# Mutating a minibinder against a secretion system C-terminal sorting domain-containing protein, one design at a time

The target is a secretion system C-terminal sorting domain-containing protein from *Ornithobacterium rhinotracheale*.

Target sequence: MKKYLLVLLLAIAYMHAESFGDFQRSEAVGCQSFENKIDQDRVKLSPNPAVDSFKVYVEDGEEIKGITIYSILGSVVFNKEVSSKSKKSIEINISNLKKGKYLVKVFFADNSSEVKPLIKQ

Starting binder: SIEEKAEEKLDKLPDDILVQMFELVDNLGEYSDEEVVEKAKETFRRILEFFIGEADEEEIEELARIFKEFKSFPLSIKQRMMPFMMLVIALLQ

Structure prediction before any mutation:
């Protein structure tokens, strides 16, 4: 019981402190299409696990406009505006990332996105 | 550091739980209040069941209600992850 209540109180306090000093609006918070919760496999990451790099493979007819990699705590560790016109894959260098799990968010030209897990070795 | 330990613990979650957690955080502004509470309850439940094998529904409800309050603030994805980070920090004790 009570330790989770303490966590709730700390989260409220932290939320108030952070909201006054943080302008993360450039990350386009909530700036994506709300629809299509169909489990679609519009992109594939390979290799996964990855060592120094991986490729984002794009299904025929899809167009990517950006790729963002988040740490598991939600920090942006990589962000790149890309064009996948006439390309089947995009290579991403992650040699600078420490070993662990990451979340790769792929932005599509139709303003939707897809999130894929990535393991860095 | 506390953050590094929380990251290590969260890293152990199954990928489907991690993706569920991130999608809730990422889409927080798109869901109705009721949808946020229900999705947060399920996410907190899965995390607690994974780490300690059980989850108290009253505590889950309170955690979800706090998480819903994040919907009303212009917060970064990292800030929206704070309730989950704080939960796993409490589990380190």
């Amino acid at each position: 019981m009570k330790k989770y209540l303490l966590v709730l109180l700390l989260a409220i306090a932290y939320m108030h402190a952070e909201s006054f000093g943080d302008f993360q609006r450039s990350e386009a918070v909530g700036c994506q299409s709300f629809e299509n919760k169909i489990d679609q496999d519009r992109v594939k990451l390979s290799p996964n696990p990855a060592v120094d790099s991986f490729k984002v493979y794009v299904e025929d007819g899809e167009e990517i406009k950006g790729i963002t990699i988040y740490s598991i705590l939600g920090s942006v560790v990589f962000n790149k505006e890309v064009s996948s016109k006439s390309k089947k894959s995009i290579e991403i260098n992650i040699s600078n990332l420490k070993k662990g799990k990451y979340l790769v968010k792929v932005f599509f030209a139709d303003n939707s996105s897809e999130v894929k897990p990535l393991i860095k070795q | 550091s506390i953050e590094e330990k929380a990251e290590e613990k969260l890293d152990k979650l199954p990928d489907d739980i991690l993706v569920q957690m991130f999608e809730l955080v990422d889409n927080l502004g798109e869901y109705s209040d009721e949808e946020v509470v229900e999705k947060a309850k399920e996410t907190f439940r899965r995390i607690l069941e994974f780490f300690i094998g059980e989850a108290d529904e009253e505590e889950i409800e309170e955690l979800a209600r706090i998480f819903k309050e994040f919907k009303s603030f212009p917060l970064s994805i990292k800030q929206r992850m704070m309730p989950f980070m704080m939960l796993v920090i409490a589990l380190l004790q």

Every structure and every change in binding described here is a computed prediction, not a measurement.

## 1. Glu59→Phe/Ile77→Ser

Relative to the current lead, here the starting binder, Glu59→Phe/Ile77→Ser makes a poorer binder of the target, by prediction. The lead stays as it is. Glu59 is on the binder's helix 4 and lies against the target's Tyr4; Phe59 has no lasting contact. On helix 5, Ile77 covers the target's Tyr70 and Gly74, while Ser77 keeps only Tyr70. The binder also shifts on the target. A likely factor is that serine is too small and polar to replace isoleucine's greasy surface, though the two mutations can't be separated.

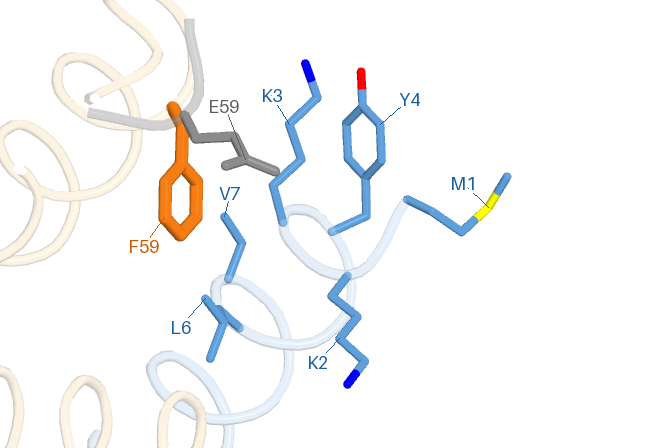
Close-up of Glu59→Phe, with the old side chain in gray, the new one in orange and target residues including Lys3, Tyr4 and Val7 in blue. Each close-up shows one of several predicted models, with close polar atoms joined by dashes; the discussion ignores those that don't recur across predictions.

## 2. Leu13→Glu/Ile77→Leu

Predicted binding affinity following Leu13→Glu/Ile77→Leu turns out much lower, so neither mutation is kept. In the lead, Leu13 sits in the loop after helix 1, and its backbone hydrogen-bonds to the target's Lys101. Ile77 rests on the target's Tyr70 and Gly74. With both changed, the model no longer settles on a reliable placement for the binder, so there are no new contacts worth reading. Ile77→Leu is a mild swap between greasy side chains, which makes the new charge at position 13 the more suspicious change, but that is only an inference.

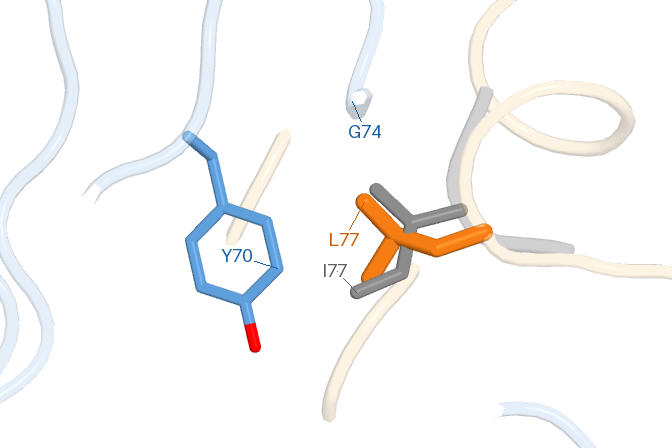
Close-up of Ile77→Leu, with the target's Tyr70 and Gly74 drawn.

## 3. Asn27→Ser/Leu87→Ile

After Asn27→Ser/Leu87→Ile, the binder is predicted to show a large loss in affinity relative to the current lead, which carries on unchanged. Asn27, on helix 2, hydrogen-bonds to the target's Gln32; Ser27 makes no lasting contact, perhaps because its side chain is shorter. Leu87, near the end of helix 5, only grazes the target's Val7, and Ile87 loses even that. The pose moves too. Binder residues Val19 and Glu23 gain packing on the target's Val115, but Asp11 and Leu13 lose contacts with Lys101, and Ile77 leaves Tyr70.

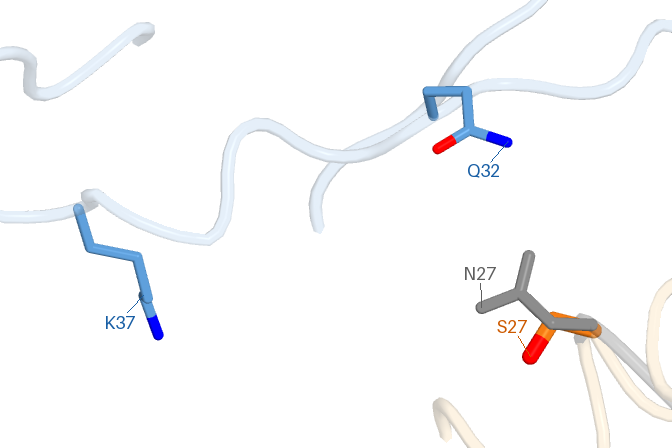
Close-up of Asn27→Ser, with the target's Gln32 and Lys37 drawn.

## 4. Asp15→Ile/Gln79→Arg

The predicted binding call for Asp15→Ile/Gln79→Arg against the target is a large loss, and the lead stands. Asp15, at the start of helix 2, forms a salt bridge with the target's Lys101 and touches Pro117. Ile15 still packs there, reaching Ile119 as well, but it has no charge to offer the lysine. On helix 5, Gln79 barely meets the target's Glu18. Arg79 swings to Tyr70, gaining a hydrogen bond, yet sits near Lys105, which is also positive. Losing one attraction and adding one repulsion plausibly outweighs the new contacts.

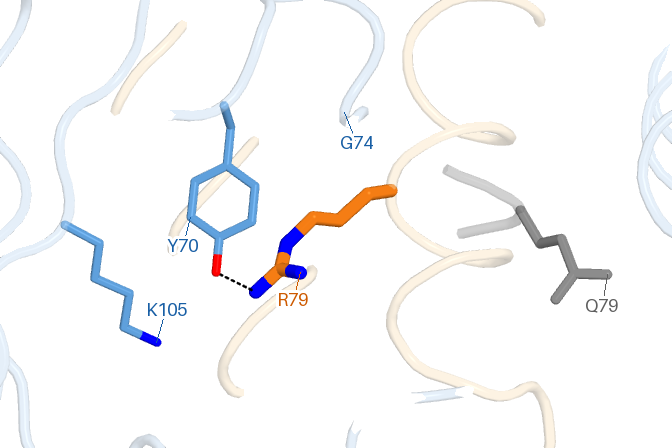
Close-up of Gln79→Arg, with the old binder laid onto the new pose and the target's Tyr70, Gly74 and Lys105 drawn.

## 5. Lys78→Tyr/Met81→Leu

What the Lys78→Tyr/Met81→Leu variant does to binding, relative to the current lead, is reduce it sharply, according to the prediction. Neither mutation is carried forward. Both positions are on helix 5. Lys78 lies on the target's Gly74, and Met81 packs on Leu73. Tyr78 moves over to Leu73, while Leu81 makes only glancing contact with Ile72, Leu73 and Gly74. The pose shifts as well. One reading is that leucine, shorter than methionine, fills this spot less well, but the tyrosine beside it may be just as responsible.

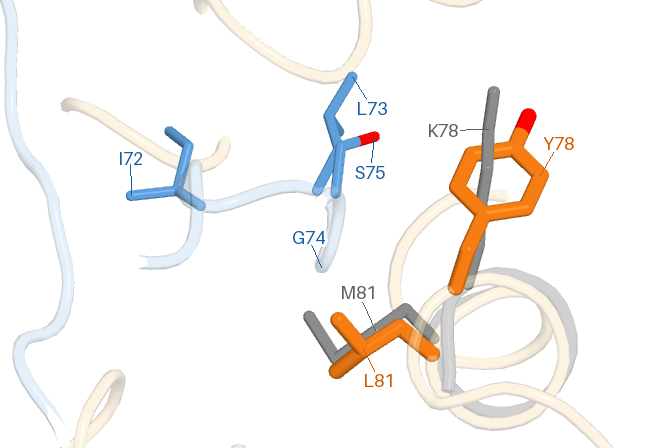
Close-up of Met81→Leu and Lys78→Tyr, with the target's Ile72, Leu73, Gly74 and Ser75 drawn.

## 6. Glu69→Tyr/Met86→Trp

Relative to the current lead, Glu69→Tyr/Met86→Trp makes a poorer binder in the model, and the lead is kept. Glu69, on helix 4, has no lasting contact with the target, and neither does Tyr69. Met86, on helix 5, packs on the target's Leu10, a contact that Trp86 fails to replace. The bulk of tryptophan may not fit where the methionine sat. The binder shifts: Leu18 and Val19 pick up the target's Leu103 and Val115, but Glu3, Asp11 and Ile77 lose packing on Leu73, Lys101 and Tyr70.

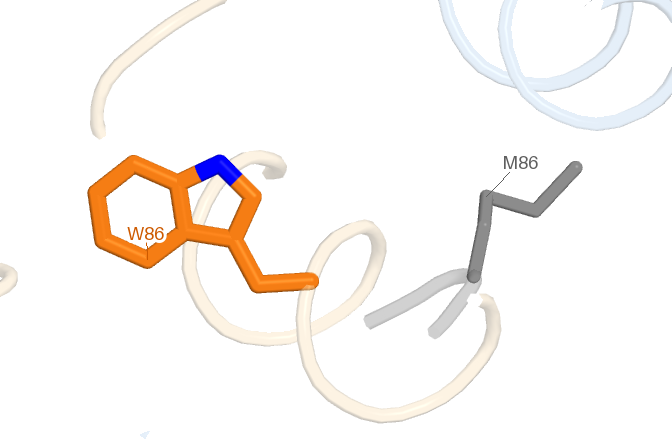
Close-up of Met86→Trp, with the old binder laid onto the new pose; no target residue is close enough to be drawn.

## 7. Glu3→Asn/Phe22→Leu

Predicted affinity following Glu3→Asn/Phe22→Leu turns out much lower, and the lead doesn't change. Glu3, on helix 1, packs on the target's Leu73; Asn3 only brushes Leu73 and Tyr14. Phe22, on helix 2, spans the target's Tyr70, Leu103 and Val115, and Leu22 gives up Val115. The smaller, non-aromatic side chain probably covers less of that greasy patch. Binder residues Asp26 and Glu59 gain hydrogen bonds to Tyr70 and Tyr4, but the backbone hydrogen bonds from Asp11 and Leu13 to Lys101 disappear.

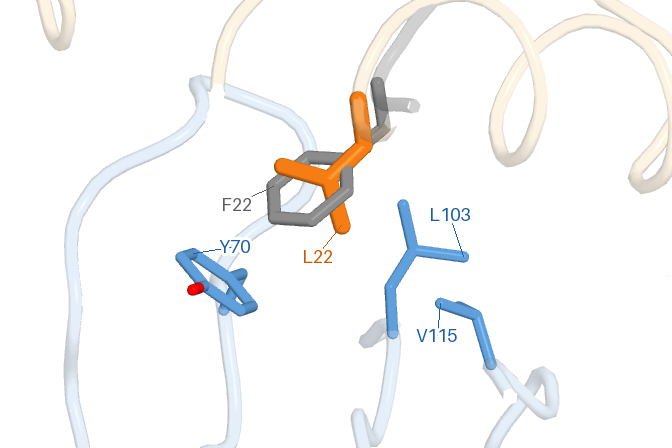
Close-up of Phe22→Leu, with the target's Tyr70, Leu103 and Val115 drawn.

## 8. Leu75→Ser/Ala90→Gln

After Leu75→Ser/Ala90→Gln, the binder is expected to show a large loss in affinity relative to the current lead, so both mutations are dropped. Leu75 is in the loop before helix 5, and Ala90 is near that helix's far end. Neither has a steady contact with the target in the lead, and the variant has no dependable pose to compare. The contacts therefore don't explain this result. Both mutations make the binder more polar, but whether that matters here is open.

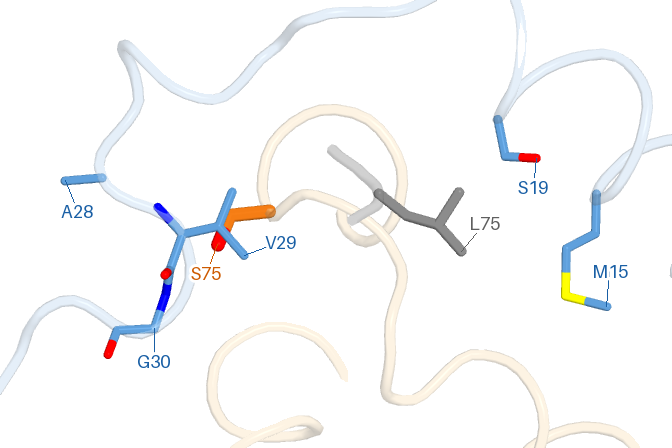
Close-up of Leu75→Ser, with the variant laid onto the earlier design's pose and target residues including Met15, Ser19 and Val29 drawn.

## 9. Phe22→Ile/Glu69→Asp

The computed binding call for Phe22→Ile/Glu69→Asp against the target is a large loss, and the lead remains. Phe22 is the helix 2 residue that packs on the target's Tyr70, Leu103 and Val115. Glu69, on helix 4, touches nothing on the target, and Asp69 keeps its negative charge. The model can't place this variant reliably, so there is no new interface to inspect. Suspicion falls on the lost aromatic ring at position 22, since the other swap is conservative and away from any contact, but the pair isn't separated.

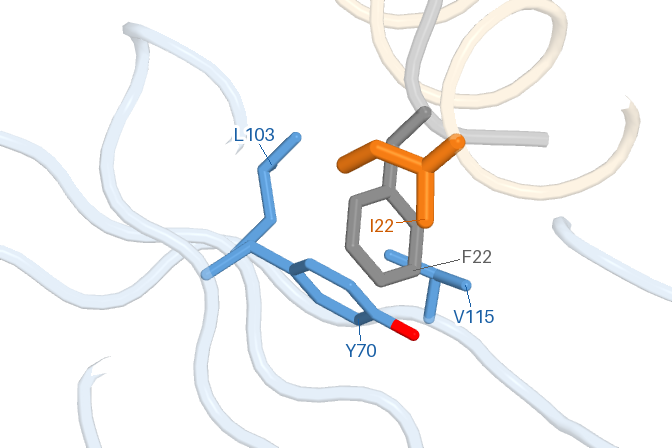
Close-up of Phe22→Ile, with the target's Tyr70, Leu103 and Val115 drawn.

## 10. Glu3→Gln/Gln79→Tyr

What the Glu3→Gln/Gln79→Tyr variant does to predicted binding, relative to the current lead, is reduce it by a wide margin. The lead is retained. Gln3 has none of the packing that Glu3 makes on the target's Leu73. On helix 5, Gln79 hardly touches Glu18, whereas Tyr79 packs on the target's Tyr70 and Gly74 and hydrogen-bonds to Lys105. Those look like useful contacts, but they come in a different overall pose. The likely lesson is that new local contacts don't help if the rest of the interface has to move to make them.

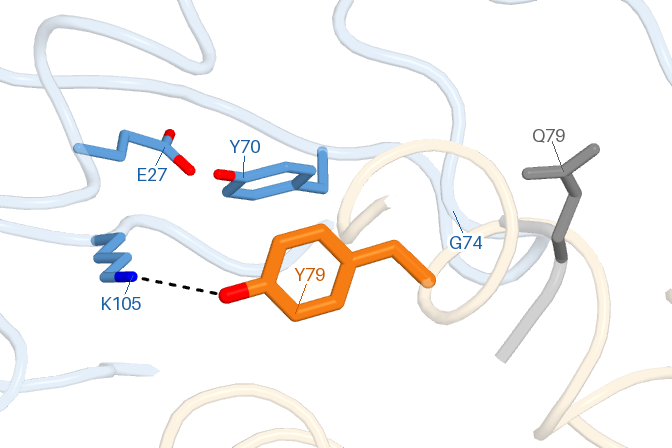
Close-up of Gln79→Tyr, with the old binder laid onto the new pose and target residues including Tyr70, Gly74 and Lys105 drawn.

## 11. Phe22→Ile/Leu63→Tyr

Relative to the current lead, Phe22→Ile/Leu63→Tyr makes a much poorer binder, by prediction, and isn't carried forward. Ile22 keeps the target's Tyr70 and Leu103 but loses Val115. On helix 4, Leu63 has no steady contact with the target, while Tyr63 packs on Leu5 and Leu6. In the shifted pose, Val19 takes up Val115 and Asp26 hydrogen-bonds to Tyr70, but Glu3 leaves Leu73 and Lys78 leaves Gly74. Isoleucine's smaller, non-aromatic surface is a reasonable suspect, with Tyr63 not ruled out.

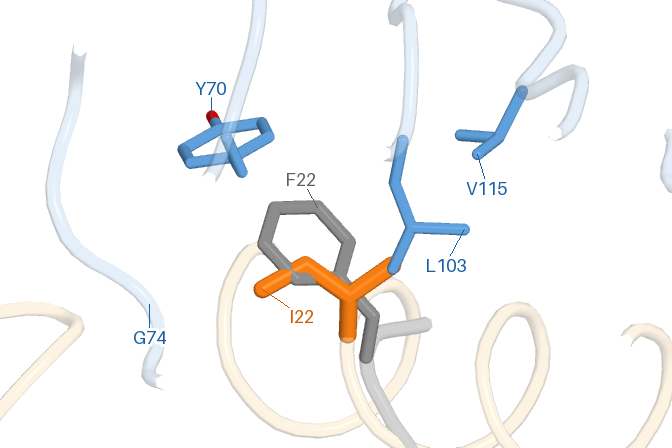
Close-up of Phe22→Ile, with the target's Tyr70, Gly74, Leu103 and Val115 drawn.

## 12. Phe22→Ile/Phe70→Val

Modelled affinity following Phe22→Ile/Phe70→Val turns out lower, and the lead stays put. This time Ile22 touches all three of the target residues that Phe22 does: Tyr70, Leu103 and Val115. Val70, on helix 4, still packs on Met15, as Phe70 does. Nearby, Leu18, Val19 and Glu23 even gain packing on Leu103 or Val115, while Lys78 loses Gly74. The list of contacts doesn't account for the loss. Two aromatic rings have become smaller side chains, so thinner coverage of the same residues is a fair guess.

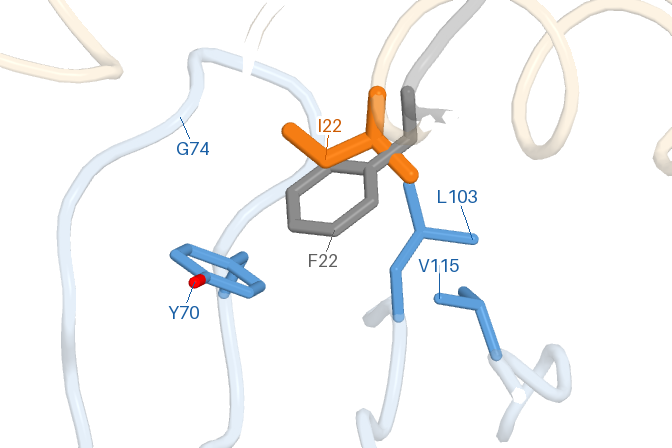
Close-up of Phe22→Ile, with the target's Tyr70, Gly74, Leu103 and Val115 drawn.

## 13. Ile66→Glu/Leu91→Ile

After Ile66→Glu/Leu91→Ile, the binder is predicted to show a gain in affinity over the current lead, and both mutations are carried forward. Ile66, on helix 4, packs on the target's Leu8; Glu66 lies on Leu9 instead. Leu91, at the end of helix 5, has no steady contact, and Ile91 just reaches Tyr4. A charged side chain on leucine isn't an obvious improvement. The shifted pose, however, brings binder residues Leu63, Phe70 and Phe73 onto the target's Leu5, Ile12 and His16, and this extra, mostly greasy contact may be what helps.

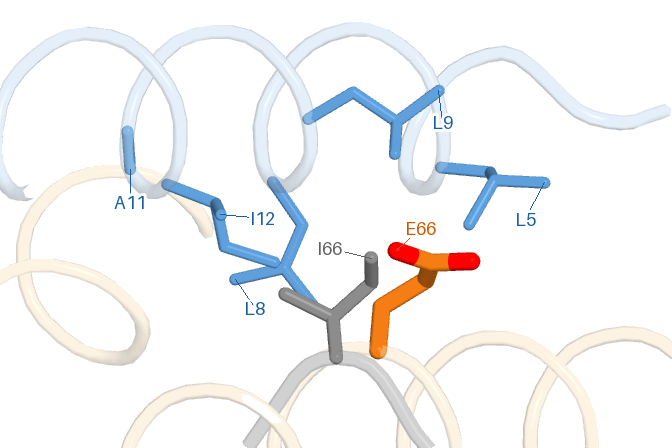
Close-up of Ile66→Glu, with target residues including Leu8, Leu9 and Ile12 drawn.

## 14. Gln20→Glu/Pro83→Ile

The predicted binding call for Gln20→Glu/Pro83→Ile against the target is a gain, and both mutations join the lead. Position 20, on helix 2, has no steady contact with the target before or after. On helix 5, Pro83 barely meets Leu8, whereas Ile83 packs on Met15, a good match of greasy side chains that plausibly contributes. The pose shifts, and Glu3 trades Leu73 for packing on and a hydrogen bond to the target's Tyr14, though it now sits near the like-charged Glu18. Glu7's salt bridge with Lys98 and Leu63's contact with Leu5 are lost.

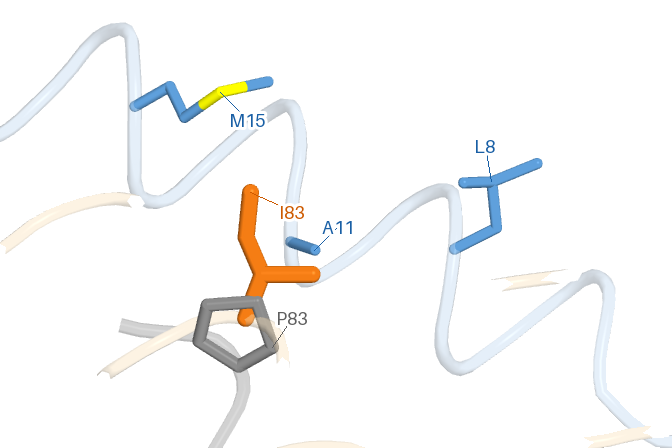
Close-up of Pro83→Ile, with the target's Leu8, Ala11 and Met15 drawn.

## 15. Phe22→Leu/Met81→Gln

What the Phe22→Leu/Met81→Gln variant does to binding, relative to the updated lead, is reduce it, again by prediction. The lead is unchanged. Leu22 still packs on the target's Tyr70, Leu103 and Val115. Gln81 stays on Leu73, and its side chain adds a hydrogen bond to the backbone of Ile72. Asp11 gains packing on Ile72 as Leu18 loses it. On contacts alone, this looks close to even. The likelier cost is in quality: a ring lost at position 22, and a polar side chain placed against a leucine at 81.

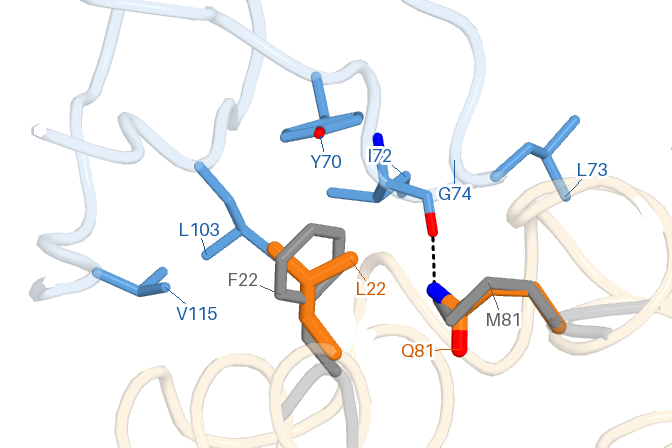
Close-up of Phe22→Leu and Met81→Gln, with target residues including Tyr70, Leu73, Leu103 and Val115 drawn.

## 16. Leu48→Thr/Leu87→Gly

Relative to the current lead, Leu48→Thr/Leu87→Gly makes a roughly equivalent binder in the model, so the lead isn't replaced. Leu48, on helix 3, is away from the target, and so is Thr48. Leu87, on helix 5, packs on the target's Val7, and Gly87, with no side chain to speak of, only grazes it. Glu3 also loses its packing on Tyr14, and Ile91 its packing on Tyr4. That so much contact can go at so little predicted cost suggests that this end of the interface contributes modestly.

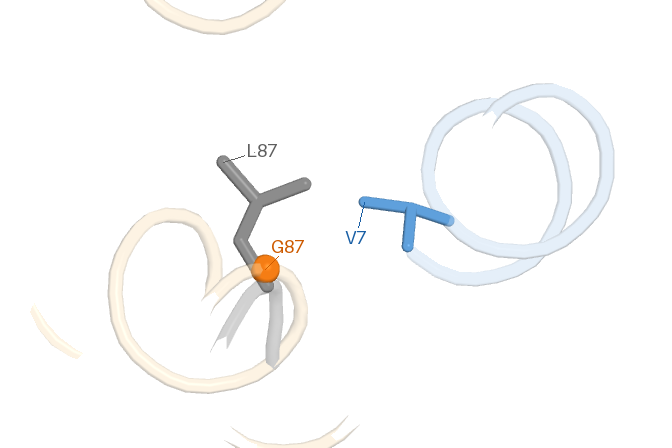
Close-up of Leu87→Gly, with the target's Val7 drawn.

## 17. Val19→Trp/Lys78→Ser

Predicted affinity following Val19→Trp/Lys78→Ser turns out much lower, and neither mutation is kept. Val19, on helix 2, packs on the target's Val115, and Trp19 does the same, but neighboring Leu18 loses Leu103. In the current lead, Lys78 on helix 5 forms a salt bridge with the target's Glu18 and packs on Gly74. Ser78 keeps the glycine but, being uncharged, can't keep the salt bridge. That loss is a sensible part of the explanation, alongside possible crowding from the much larger tryptophan.

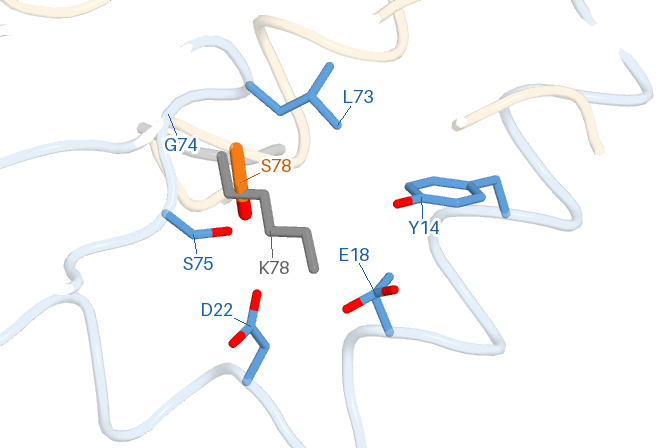
Close-up of Lys78→Ser, with target residues including Tyr14, Glu18 and Gly74 drawn.

## 18. Phe70→Leu/Met81→Arg

After Phe70→Leu/Met81→Arg, the binder is predicted to show a large loss in affinity relative to the current lead, which is kept. Phe70, on helix 4, now packs on three target residues, Leu8, Ala11 and Met15, and Met81 on helix 5 packs on Leu73. The variant has no trustworthy pose, so the new side chains can't be assigned contacts. Putting a positive charge where methionine meets a leucine is a poor chemical match and may well be costly, but the loss of the ring at position 70 could matter too.

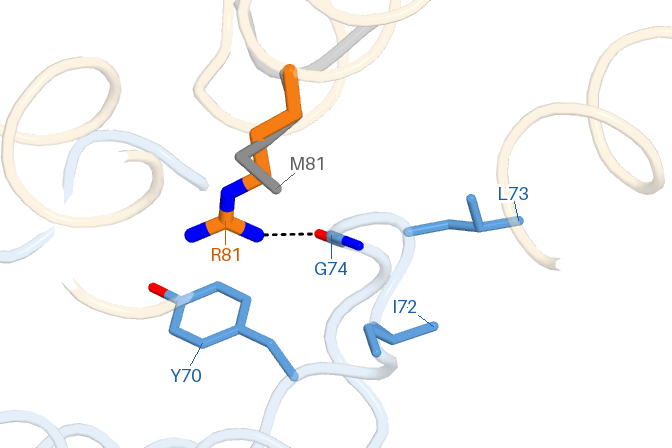
Close-up of Met81→Arg, with the target's Tyr70, Ile72, Leu73 and Gly74 drawn.

## 19. Val19→Ile/Ile83→Leu

The modelled binding call for Val19→Ile/Ile83→Leu against the target is essentially no change, and the lead stays as it is. Ile19 keeps the target's Val115 and adds Pro117. Leu83 packs on Met15, just as Ile83 does, and Gln79 joins it there. Against that, Asp11 loses its backbone hydrogen bond to Lys101. All the swapped side chains are greasy and similar in size, which fits a result this close to level.

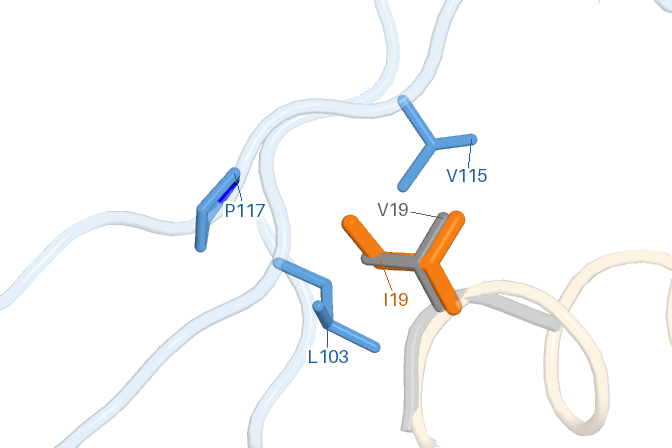
Close-up of Val19→Ile, with the target's Leu103, Val115 and Pro117 drawn.

## The best design overall

The best design is the one reached at design 14. It carries Gln20→Glu, Ile66→Glu, Pro83→Ile and Leu91→Ile, and it is predicted to bind far better than the starting binder.

Final binder: SIEEKAEEKLDKLPDDILVEMFELVDNLGEYSDEEVVEKAKETFRRILEFFIGEADEEEIEELAREFKEFKSFPLSIKQRMMIFMMLVIAILQ

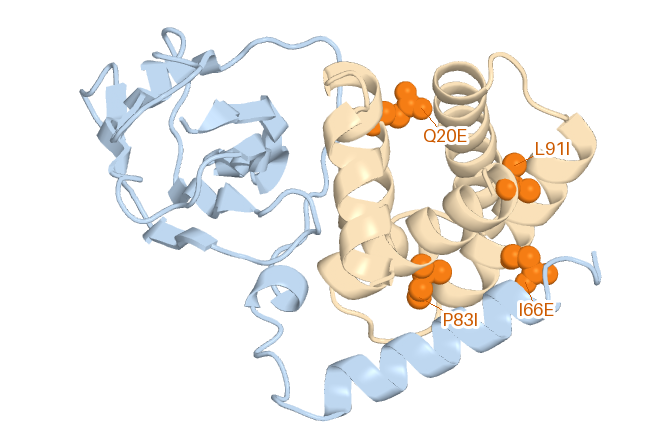
The whole final complex, with the target in pale blue, the binder in pale orange and the side chains that differ from the start as orange spheres.

## What this target wants from a binder

The predictions favor a greasy center with charges placed around it. Nearly all the mutations were tested in pairs, so these are leanings, not proofs.

At position 22, keep phenylalanine against the target's Tyr70, Leu103 and Val115. Leucine and isoleucine are predicted to do worse in all five designs that try them, even when the contacts survive. Phe70, facing Leu8, Ala11 and Met15, also looks worth keeping, since valine and leucine both appear in losing pairs. So does Met81 on Leu73, where leucine, glutamine and arginine all do.

Position 83 suits a medium-sized greasy side chain against Met15: isoleucine arrives with a gain, and leucine holds level. Position 19 accepts valine or isoleucine near Val115, while tryptophan comes with a large loss. Position 87 seems more forgiving, as glycine there costs little.

For charge, keep Asp15 facing Lys101, Asp26 facing Lys105 and Lys78 facing Glu18. Replacing Asp15 or Lys78 accompanies a large predicted loss each time; Asp26 is never tested.

Avoid placing new charge or bulk on helix 5 where it faces the target, and be wary of changes that earn a contact by moving the whole binder. Both arginine and tyrosine at position 79 gain contacts and still come with much weaker predicted binding.